Designing a minibinder for the pirin-like protein YhaK

The target is YhaK, a bacterial pirin-like protein. The sequence used, which may be only part of the protein, is: MDILNLILEGEAEYRDNEGHHVKAKAGEALLIATQPGVSYSEHNLSKEKSLTRIQIWLDACPERENSRVQKIKLHNSAHQLLASPDGSEGSLQLRQQVWLHQIELDKGEQVSLQLHGPRAYLQSIHGTVHAVAHDAEKQALTCGDGAFIRDESNITLVADTPLRALLIDLPV

Its site is made of beta strands and their adjoining loops. The starting binder, 72 residues long, is: LSDRRAILVWRKARDGELIARVDGRLIYRLRAETPEITYDAVAVYDERTYSLLGLEANHVGNGKRIRIEFSR

Structure prediction before any mutation:
């Protein structure tokens, strides 16, 4: 498994049975590459502050390799490529053909993305967004809604409220 | 299928089955099947805000499992 942690608030510590010891704080993303014979623990470093995080678990292709521990900073931008098969744009390198995008928009902002696979998944975490692809009608997602995107090469997202969303671009 | 392009929105109020209410959380089962995708997921929402607190989906896309967890 590739296990991605987006730290939104607080600070976490990761330790494994191979001597890896790393911390990640708010505004950072941490990828842990697990495999047979590896055990690890995760800890909130503060007893007084909450740890708020998003954890994403992705299957790993056995024939692929990546670094056991990877960490990046979250950009202060509308769009960031968080993870990719080859680590493009300084993204975390996955052991699978998946592109993970973080979308963070102010009200009225928009972003357009090119998609690699025939399938993508959009998940609103909070906020309201319109999704538009080709010349079709707008599709509205309210807080916590999701969408499957089929055979689109491009999508435009328009925030109706302050928005955080994930866009997962999936292989065939 | 001459034009297969689509954005297929999943709305908890329309497409979900509420299966539990526990400790201020709503647990939904989301199910969909099209010729291209079989989707079966459990989603957890905050009862007050309806923000997504957790999603475990099976067979999203090419049979690959994606699990997304949120914690506070």
């Amino acid at each position: 498994m590739d296990i991605l942690n987006l730290i939104l608030e607080g600070e976490a510590e990761y330790r494994d049975n191979e001597g890896h010891h790393v911390k990640a704080k708010a505004g950072e993303a941490l990828l842990i590459a697990t495999q047979p014979g590896v055990s690890y623990s995760e800890h909130n470093l503060s007893k007084e502050k909450s740890l708020t995080r998003i954890q994403i678990w992705l299957d790993a292709c056995p024939e692929r390799e990546n670094s056991r521990v990877q960490k990046i900073k979250l950009h202060n931008s509308a769009h960031q490529l968080l993870a990719s098969p080859d680590g493009s744009e300084g993204s975390l390198q996955l052991r699978q053909q998946v592109w993970l995008h973080q979308i963070e928009l102010d009200k009225g902002e928009q972003v357009s993305l090119q998609l690699h696979g025939p399938r993508a998944y959009l998940q609103s975490i909070h906020g309201t967004v319109h999704a538009v692809a080709h010349d079709a009608e707008k599709q509205a997602l309210t807080c916590g809604d999701g969408a499957f995107i089929r055979d689109e090469s491009n999508i435009t997202l328009v925030a109706d409220t302050p928005l955080r969303a994930l866009l997962i671009d999936l292989p065939v | 299928l001459s034009d297969r392009r689509a954005i297929l929105v999943w709305r908890k109020a329309r497409d979900g089955e509420l299966i539990a209410r526990v400790d201020g959380r709503l647990i939904y089962r989301l199910r969909a099947e099209t010729p291209e995708i079989t989707y079966d997921a459990v989603a957890v929402y905050d009862e007050r805000t309806y923000s997504l607190l957790g999603l475990e989906a099976n067979h999203v896309g090419n049979g690959k499992r994606i699990r997304i967890e949120f914690s506070r």

Binder strand 1 pairs with the target backbone at G146 and F148, and binder strand 6 pairs with target R53, Q55 and W57. Other binder side chains rest on target Y121, Q123, I125 and I168. Every structure and binding outcome here comes from computation, and none from measurement. Each design is compared with the reference, the best design so far, which is initially the starting binder.

1. After L to Q at position 53, the predicted affinity for the target is lower. Binder L53, in strand 5, has no consistent contact with the target, and the Q53 design cannot be placed reliably, so contacts do not explain the loss. Leucine may support the binder's own fold in a way that a polar amide cannot.

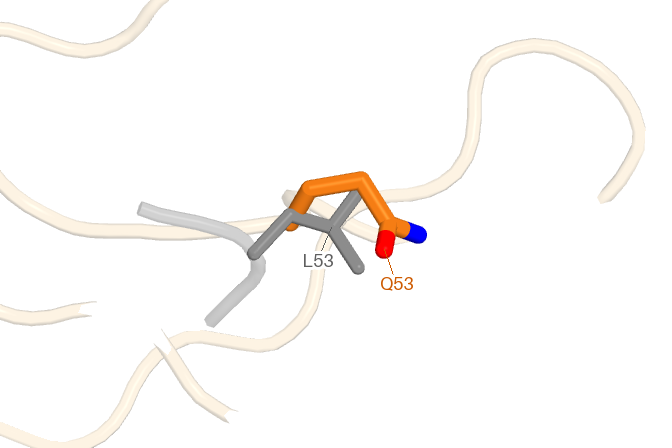
L to Q at position 53, overlaid on the reference pose, with the old side chain gray and the new one orange; target residues, blue in other close-ups, are too distant to appear. Throughout, dashed lines are the polar contacts of just the one model drawn; some don't hold up in repeat predictions, and the text doesn't count them.

2. Provided A to R at position 6 and N to P at position 62 are present, the binder's hold is predicted to tighten greatly. Both sit in loops. Binder R6 keeps alanine's backbone hydrogen bond with target R150, adds salt bridges to D135 and E152, lies against A133 and H134, and hydrogen-bonds with E137 and D151. Binder P62 gives up asparagine's hydrogen bond to target V172 and only grazes R119. A positive charge among acidic loops is a plausible source of the gain, although the two replacements are not separated here. Both enter the reference.

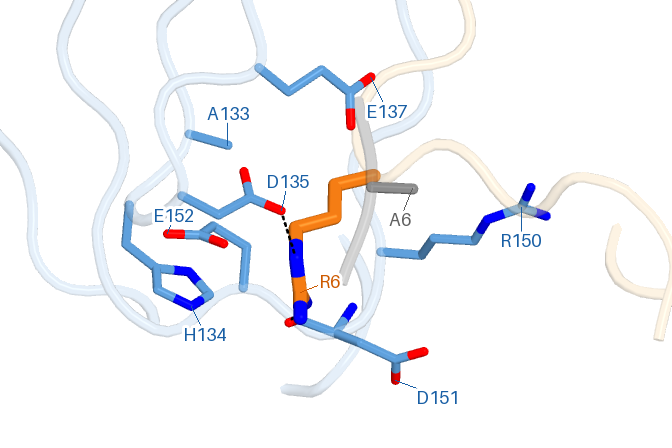
A to R at position 6, with target A133, H134, D135, E137, R150, D151 and E152.

3. When it comes to L to K at position 55 with F to Y at position 70, predicted binding gets much worse. In the reference, binder L55 in strand 5 rests on target Q123, and binder F70 in strand 6 on target T52 and I125. The variant has no dependable placement. Burying a charge or a hydroxyl may be costly, and either could be responsible.

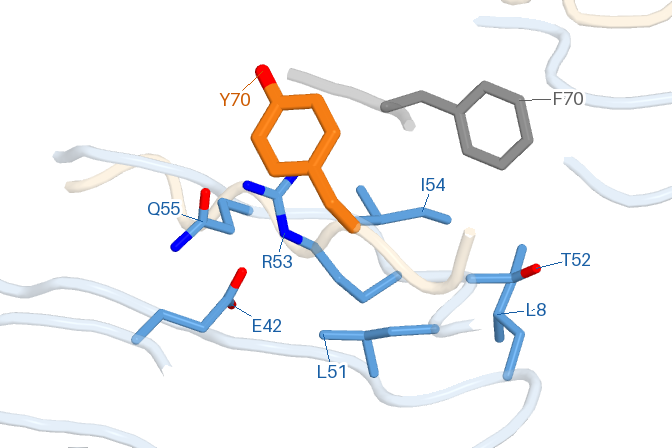
F to Y at position 70, overlaid on the reference pose, with target residues including T52, R53 and I54.

4. The variant with R to P at position 11 and E to R at position 69 is expected to bind far worse. Binder R11, in a loop, hydrogen-bonds to target Q139 and A140, whereas P11 merely brushes D145. Binder E69 pairs with the backbone of target Q55, whereas R69 lies against target S39 in a different pose. Lost hydrogen bonds and the reversed charge may both contribute.

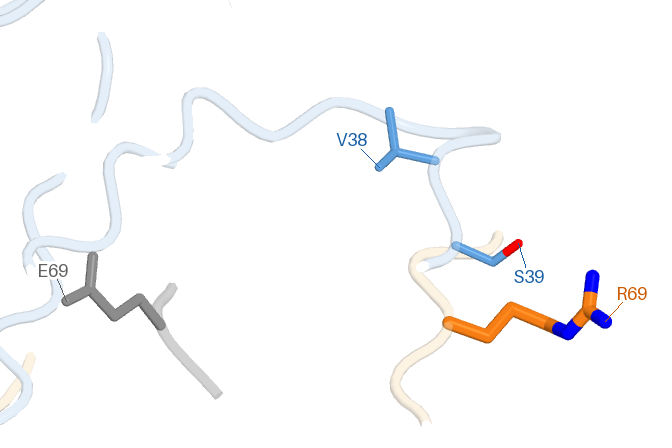
E to R at position 69, with the old binder overlaid on the variant's pose beside target V38 and S39.

5. After R to L at position 6, the predicted affinity is much lower. Binder L6 makes only glancing contact with target F148 and I149, and arginine's salt bridges and hydrogen bonds are gone. Neighboring binder I7 also comes off target A131 and V132. This single replacement supports the idea that arginine's charge and reach anchor the segment.

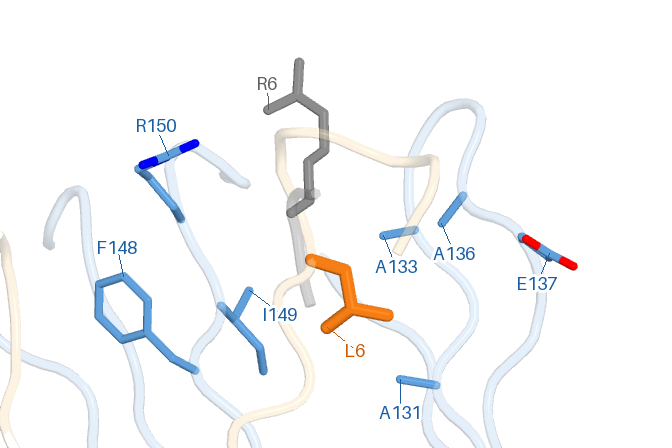
R to L at position 6, with target residues including A133, E137, F148, I149 and R150.

6. With R to Q at position 11 present, the binder's hold is predicted to loosen sharply. Binder Q11 still touches target D145 but loses the hydrogen bonds to Q139 and the A140 backbone. New hydrogen bonds elsewhere, including binder Y39 to target Y121, do not compensate. Glutamine and proline both lack arginine's length and charge, which this spot beside an aspartate appears to favor.

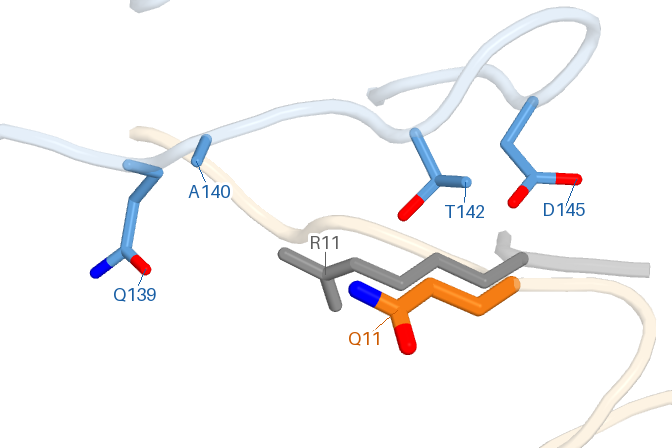
R to Q at position 11, with target Q139, A140, T142 and D145.

7. Now, when it comes to H to V at position 59, predicted binding gets better. Both side chains lie against target Y121, so the local contact does not explain the gain. Binder W10 and Y39 now also meet that tyrosine, while binder I37 leaves it. Valine favors beta structure and may steady strand 5 or make room for its neighbors. This design becomes the reference.

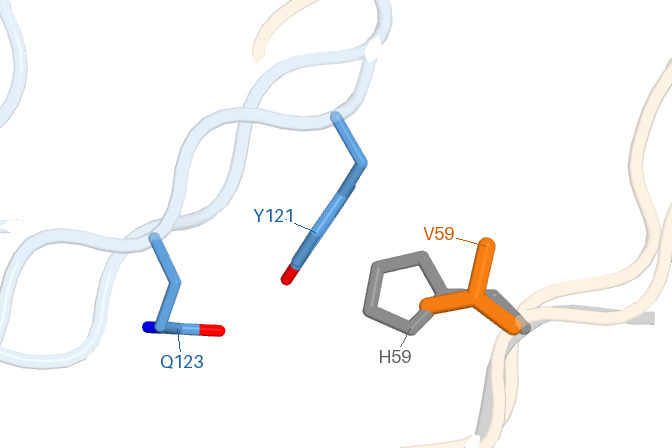
H to V at position 59, with target Y121 and Q123.

8. The variant with W to F at position 10 is expected to bind about equally well. Binder F10, in strand 1, keeps the backbone hydrogen bond with target G146 and the contact with F148, though it no longer reaches Y121. A smaller aromatic ring seems sufficient. The reference keeps W10.

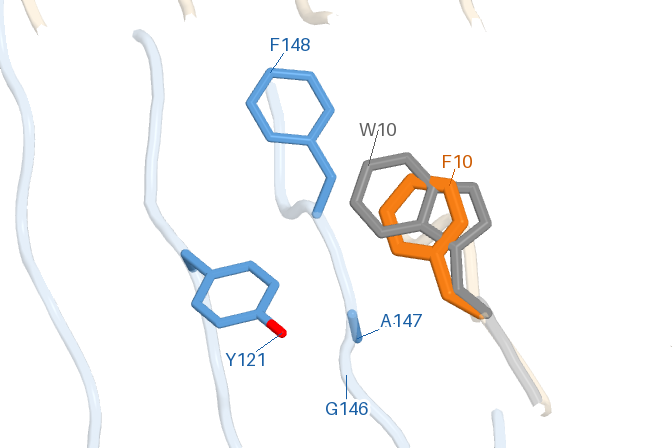
W to F at position 10, with target Y121, G146, A147 and F148.

9. After I to R at position 7, the computed affinity is far lower. Binder I7, in strand 1, nestles among target A131, V132, E137, Q139 and I155. R7 scarcely reaches target E152, and the binder sits differently. The arginine that suits position 6 seems too long and polar for this partly hydrophobic patch just one residue along.

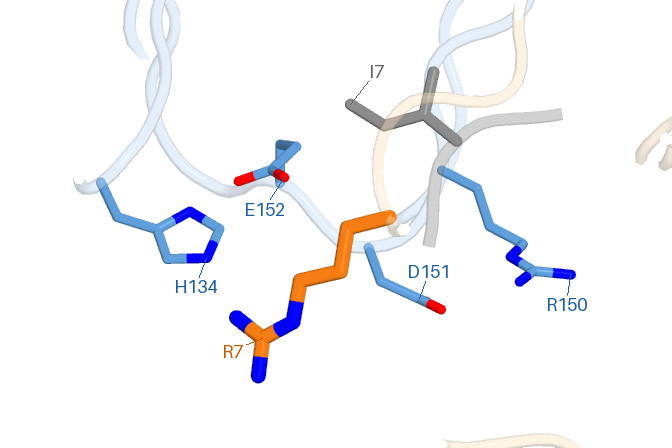
I to R at position 7, with the old binder overlaid on the variant's pose beside target H134, R150, D151 and E152.

10. With I to W at position 68 in place, the modelled hold loosens greatly. Binder I68, in strand 6, fits against target Y121 and I168. W68 instead contacts and hydrogen-bonds with target Y40 and E42 as the pose shifts. The indole is probably too bulky for the original space, and its new contacts do not make up for the displacement.

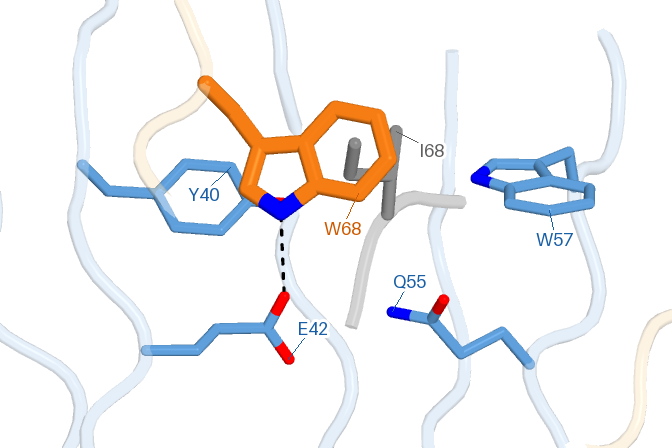
I to W at position 68, with the old binder overlaid on the variant's pose beside target Y40, E42, Q55 and W57.

11. As for W to H at position 10 with E to W at position 36, predicted binding gets much worse. Binder H10 retains the backbone bond with target G146 but leaves F148. Binder loop residue E36 touches target F148 and forms a salt bridge with R150, whereas W36 meets target L8 and E9 in an altered pose. The lost salt bridge, the added bulk or the more polar ring at position 10 could each matter.

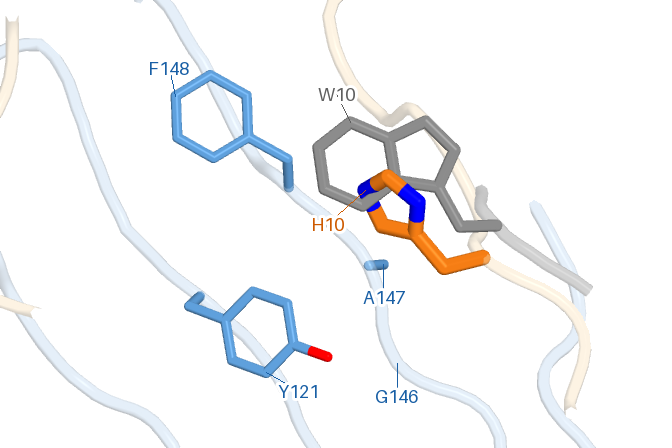
W to H at position 10, with target Y121, G146, A147 and F148.

12. The variant with K to Q at position 64 and R to K at position 65 is predicted to bind far worse. In strand 6, binder K64 lies along target Q96, V98 and L170 and hydrogen-bonds to the backbone of P171 and V172. Binder R65 bonds through its backbone to target D59. Both new residues make only faint contact, and the pose shifts. Lysine's long chain and terminal amine may be what is missed, but neither replacement is tested alone.

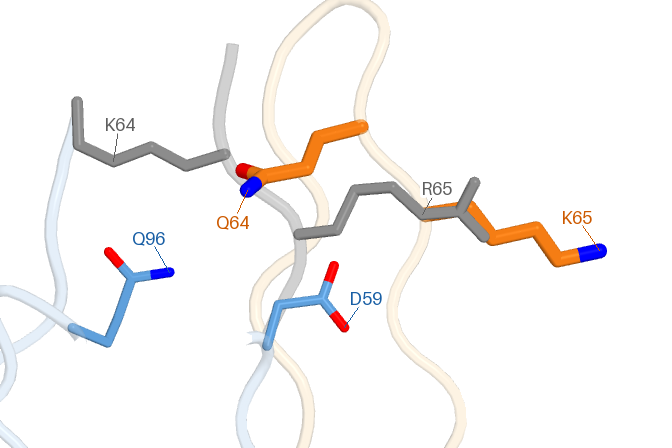
K to Q at position 64 and R to K at position 65, with the old binder overlaid on the variant's pose beside target D59 and Q96.

13. After L to F at position 52, the predicted affinity is much lower. Binder L52 tucks from a loop against target I125, C143 and G144, while the F52 design yields no trustworthy arrangement. Since both residues are hydrophobic, size and shape are the likely problem.

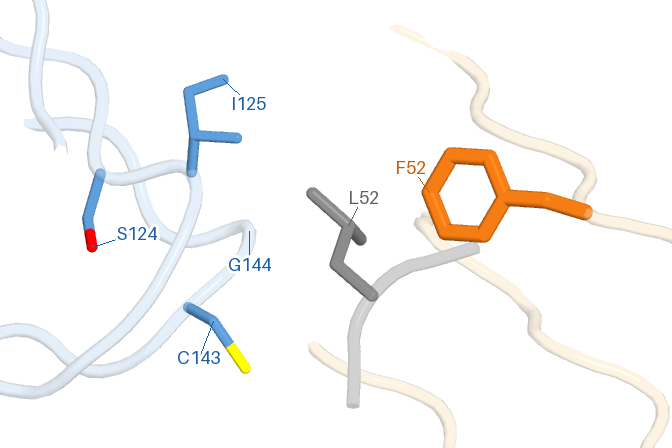
L to F at position 52, overlaid on the reference pose, with target S124, I125, C143 and G144.

14. Provided G to N at position 63 and K to S at position 64 are present, the hold is expected to loosen greatly. Binder G63, in a loop, only skims target Q96, but K64 has the extensive contacts described above. The new residues pair with the target backbone around N44, in a different pose. This again suggests that K64 matters, although glycine's flexibility may count too.

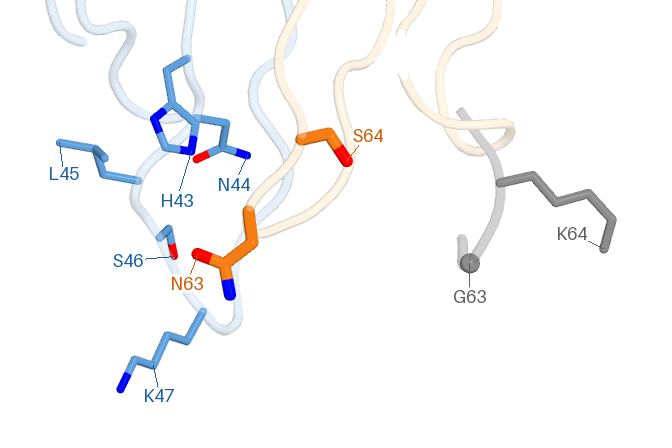
G to N at position 63 and K to S at position 64, with the old binder overlaid on the variant's pose beside target H43 through K47.

15. When it comes to I to Y at position 66 with E to Q at position 69, predicted binding gets worse. In strand 6, binder Y66 keeps isoleucine's contacts with target I168 and L170 and adds L58 and Y121, but binder K64 comes off target V98 and L170. Binder Q69 keeps its backbone pairing, while the salt bridge to target R53 becomes a hydrogen bond. Crowding or the lost charge may outweigh the extra packing.

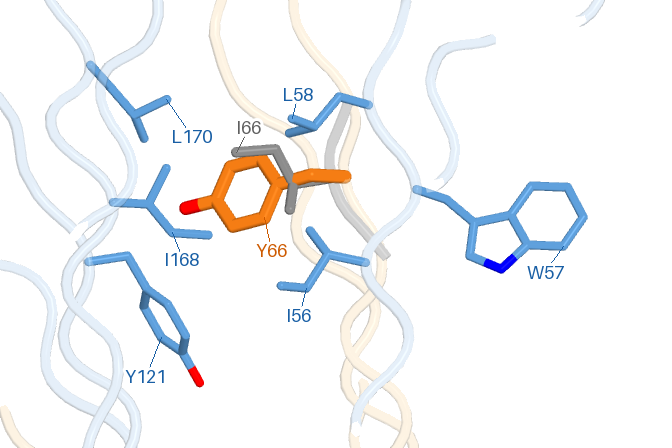
I to Y at position 66, with target I56, W57, L58, Y121, I168 and L170.

16. The variant with R to T at position 67 is predicted to bind about equally well. Both binder residues pair with the backbone of target W57 and rest against it. This strand 6 position seems to work mainly through its backbone. The reference keeps R67.

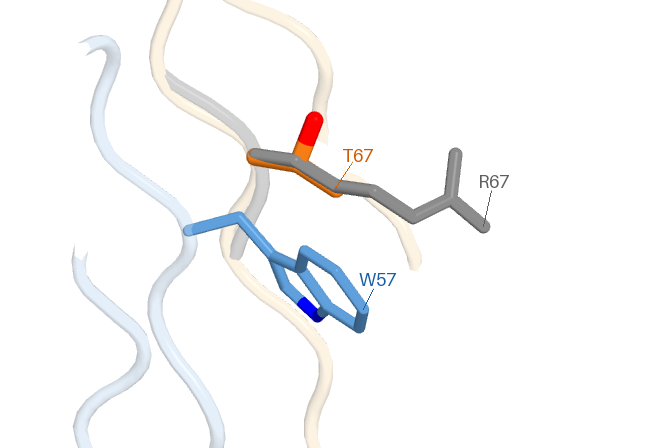
R to T at position 67, with target W57.

17. After K to P at position 12, the predicted affinity is higher. Binder K12 touches target G144 and hydrogen-bonds to its backbone, whereas P12 hardly meets G144 or D145. Elsewhere, binder I68 gains target Q123, and binder Y39 loses its hydrogen bond to target Y121. These contacts offer no clear explanation; proline may stiffen the loop after strand 1 in a useful shape. This design becomes the reference.

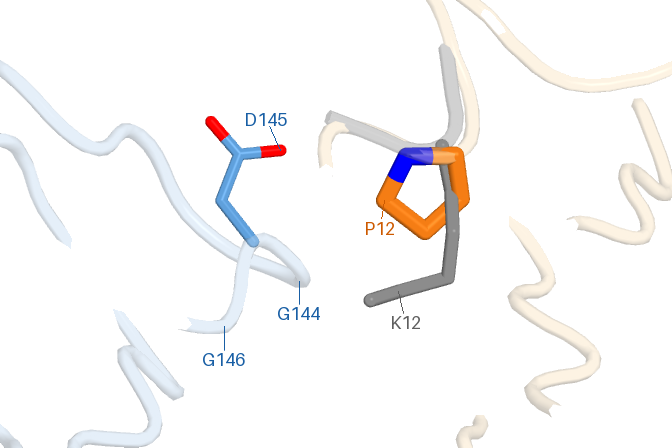
K to P at position 12, with target G144, D145 and G146.

Design 17 is the best overall and is predicted to bind far better than the start. It carries A to R at position 6, K to P at position 12, H to V at position 59 and N to P at position 62. Its sequence is: LSDRRRILVWRPARDGELIARVDGRLIYRLRAETPEITYDAVAVYDERTYSLLGLEANVVGPGKRIRIEFSR

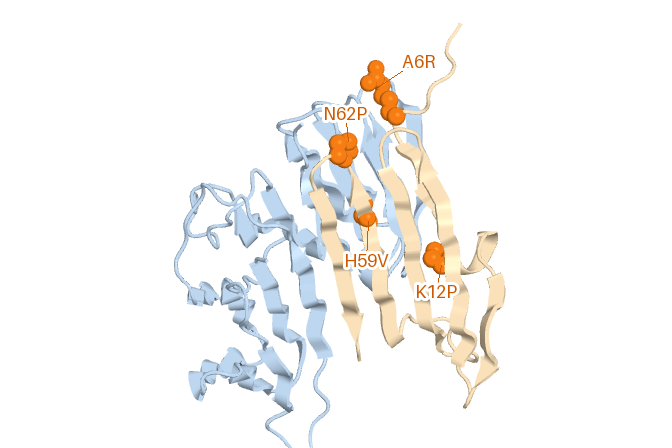
The final complex, with the target pale blue, the binder pale orange and the side chains that differ from the start as orange spheres.

For this target, the predictions favor a binder that pairs with two target strands, through binder positions 6, 8 and 10 and positions 67, 69 and 71. They favor arginine at binder positions 6 and 11, next to acidic target loops, and aliphatic side chains at I7, L52, V59 and I68. Binder position 10 accepts W or F, and position 67 accepts R or T. Proline is favored at position 12, and leucine at position 53 despite its lack of steady target contact. Support for binder E36, L55, P62, K64, I66, E69 and F70 is less direct, because it comes from paired replacements.

The predictions argue against removing either anchoring arginine, putting arginine at position 7, or forcing large rings into positions 52 and 68. Overall, they favor keeping both strand pairings intact, with compact hydrophobic side chains in the packed positions and long, positive ones facing the acidic loops.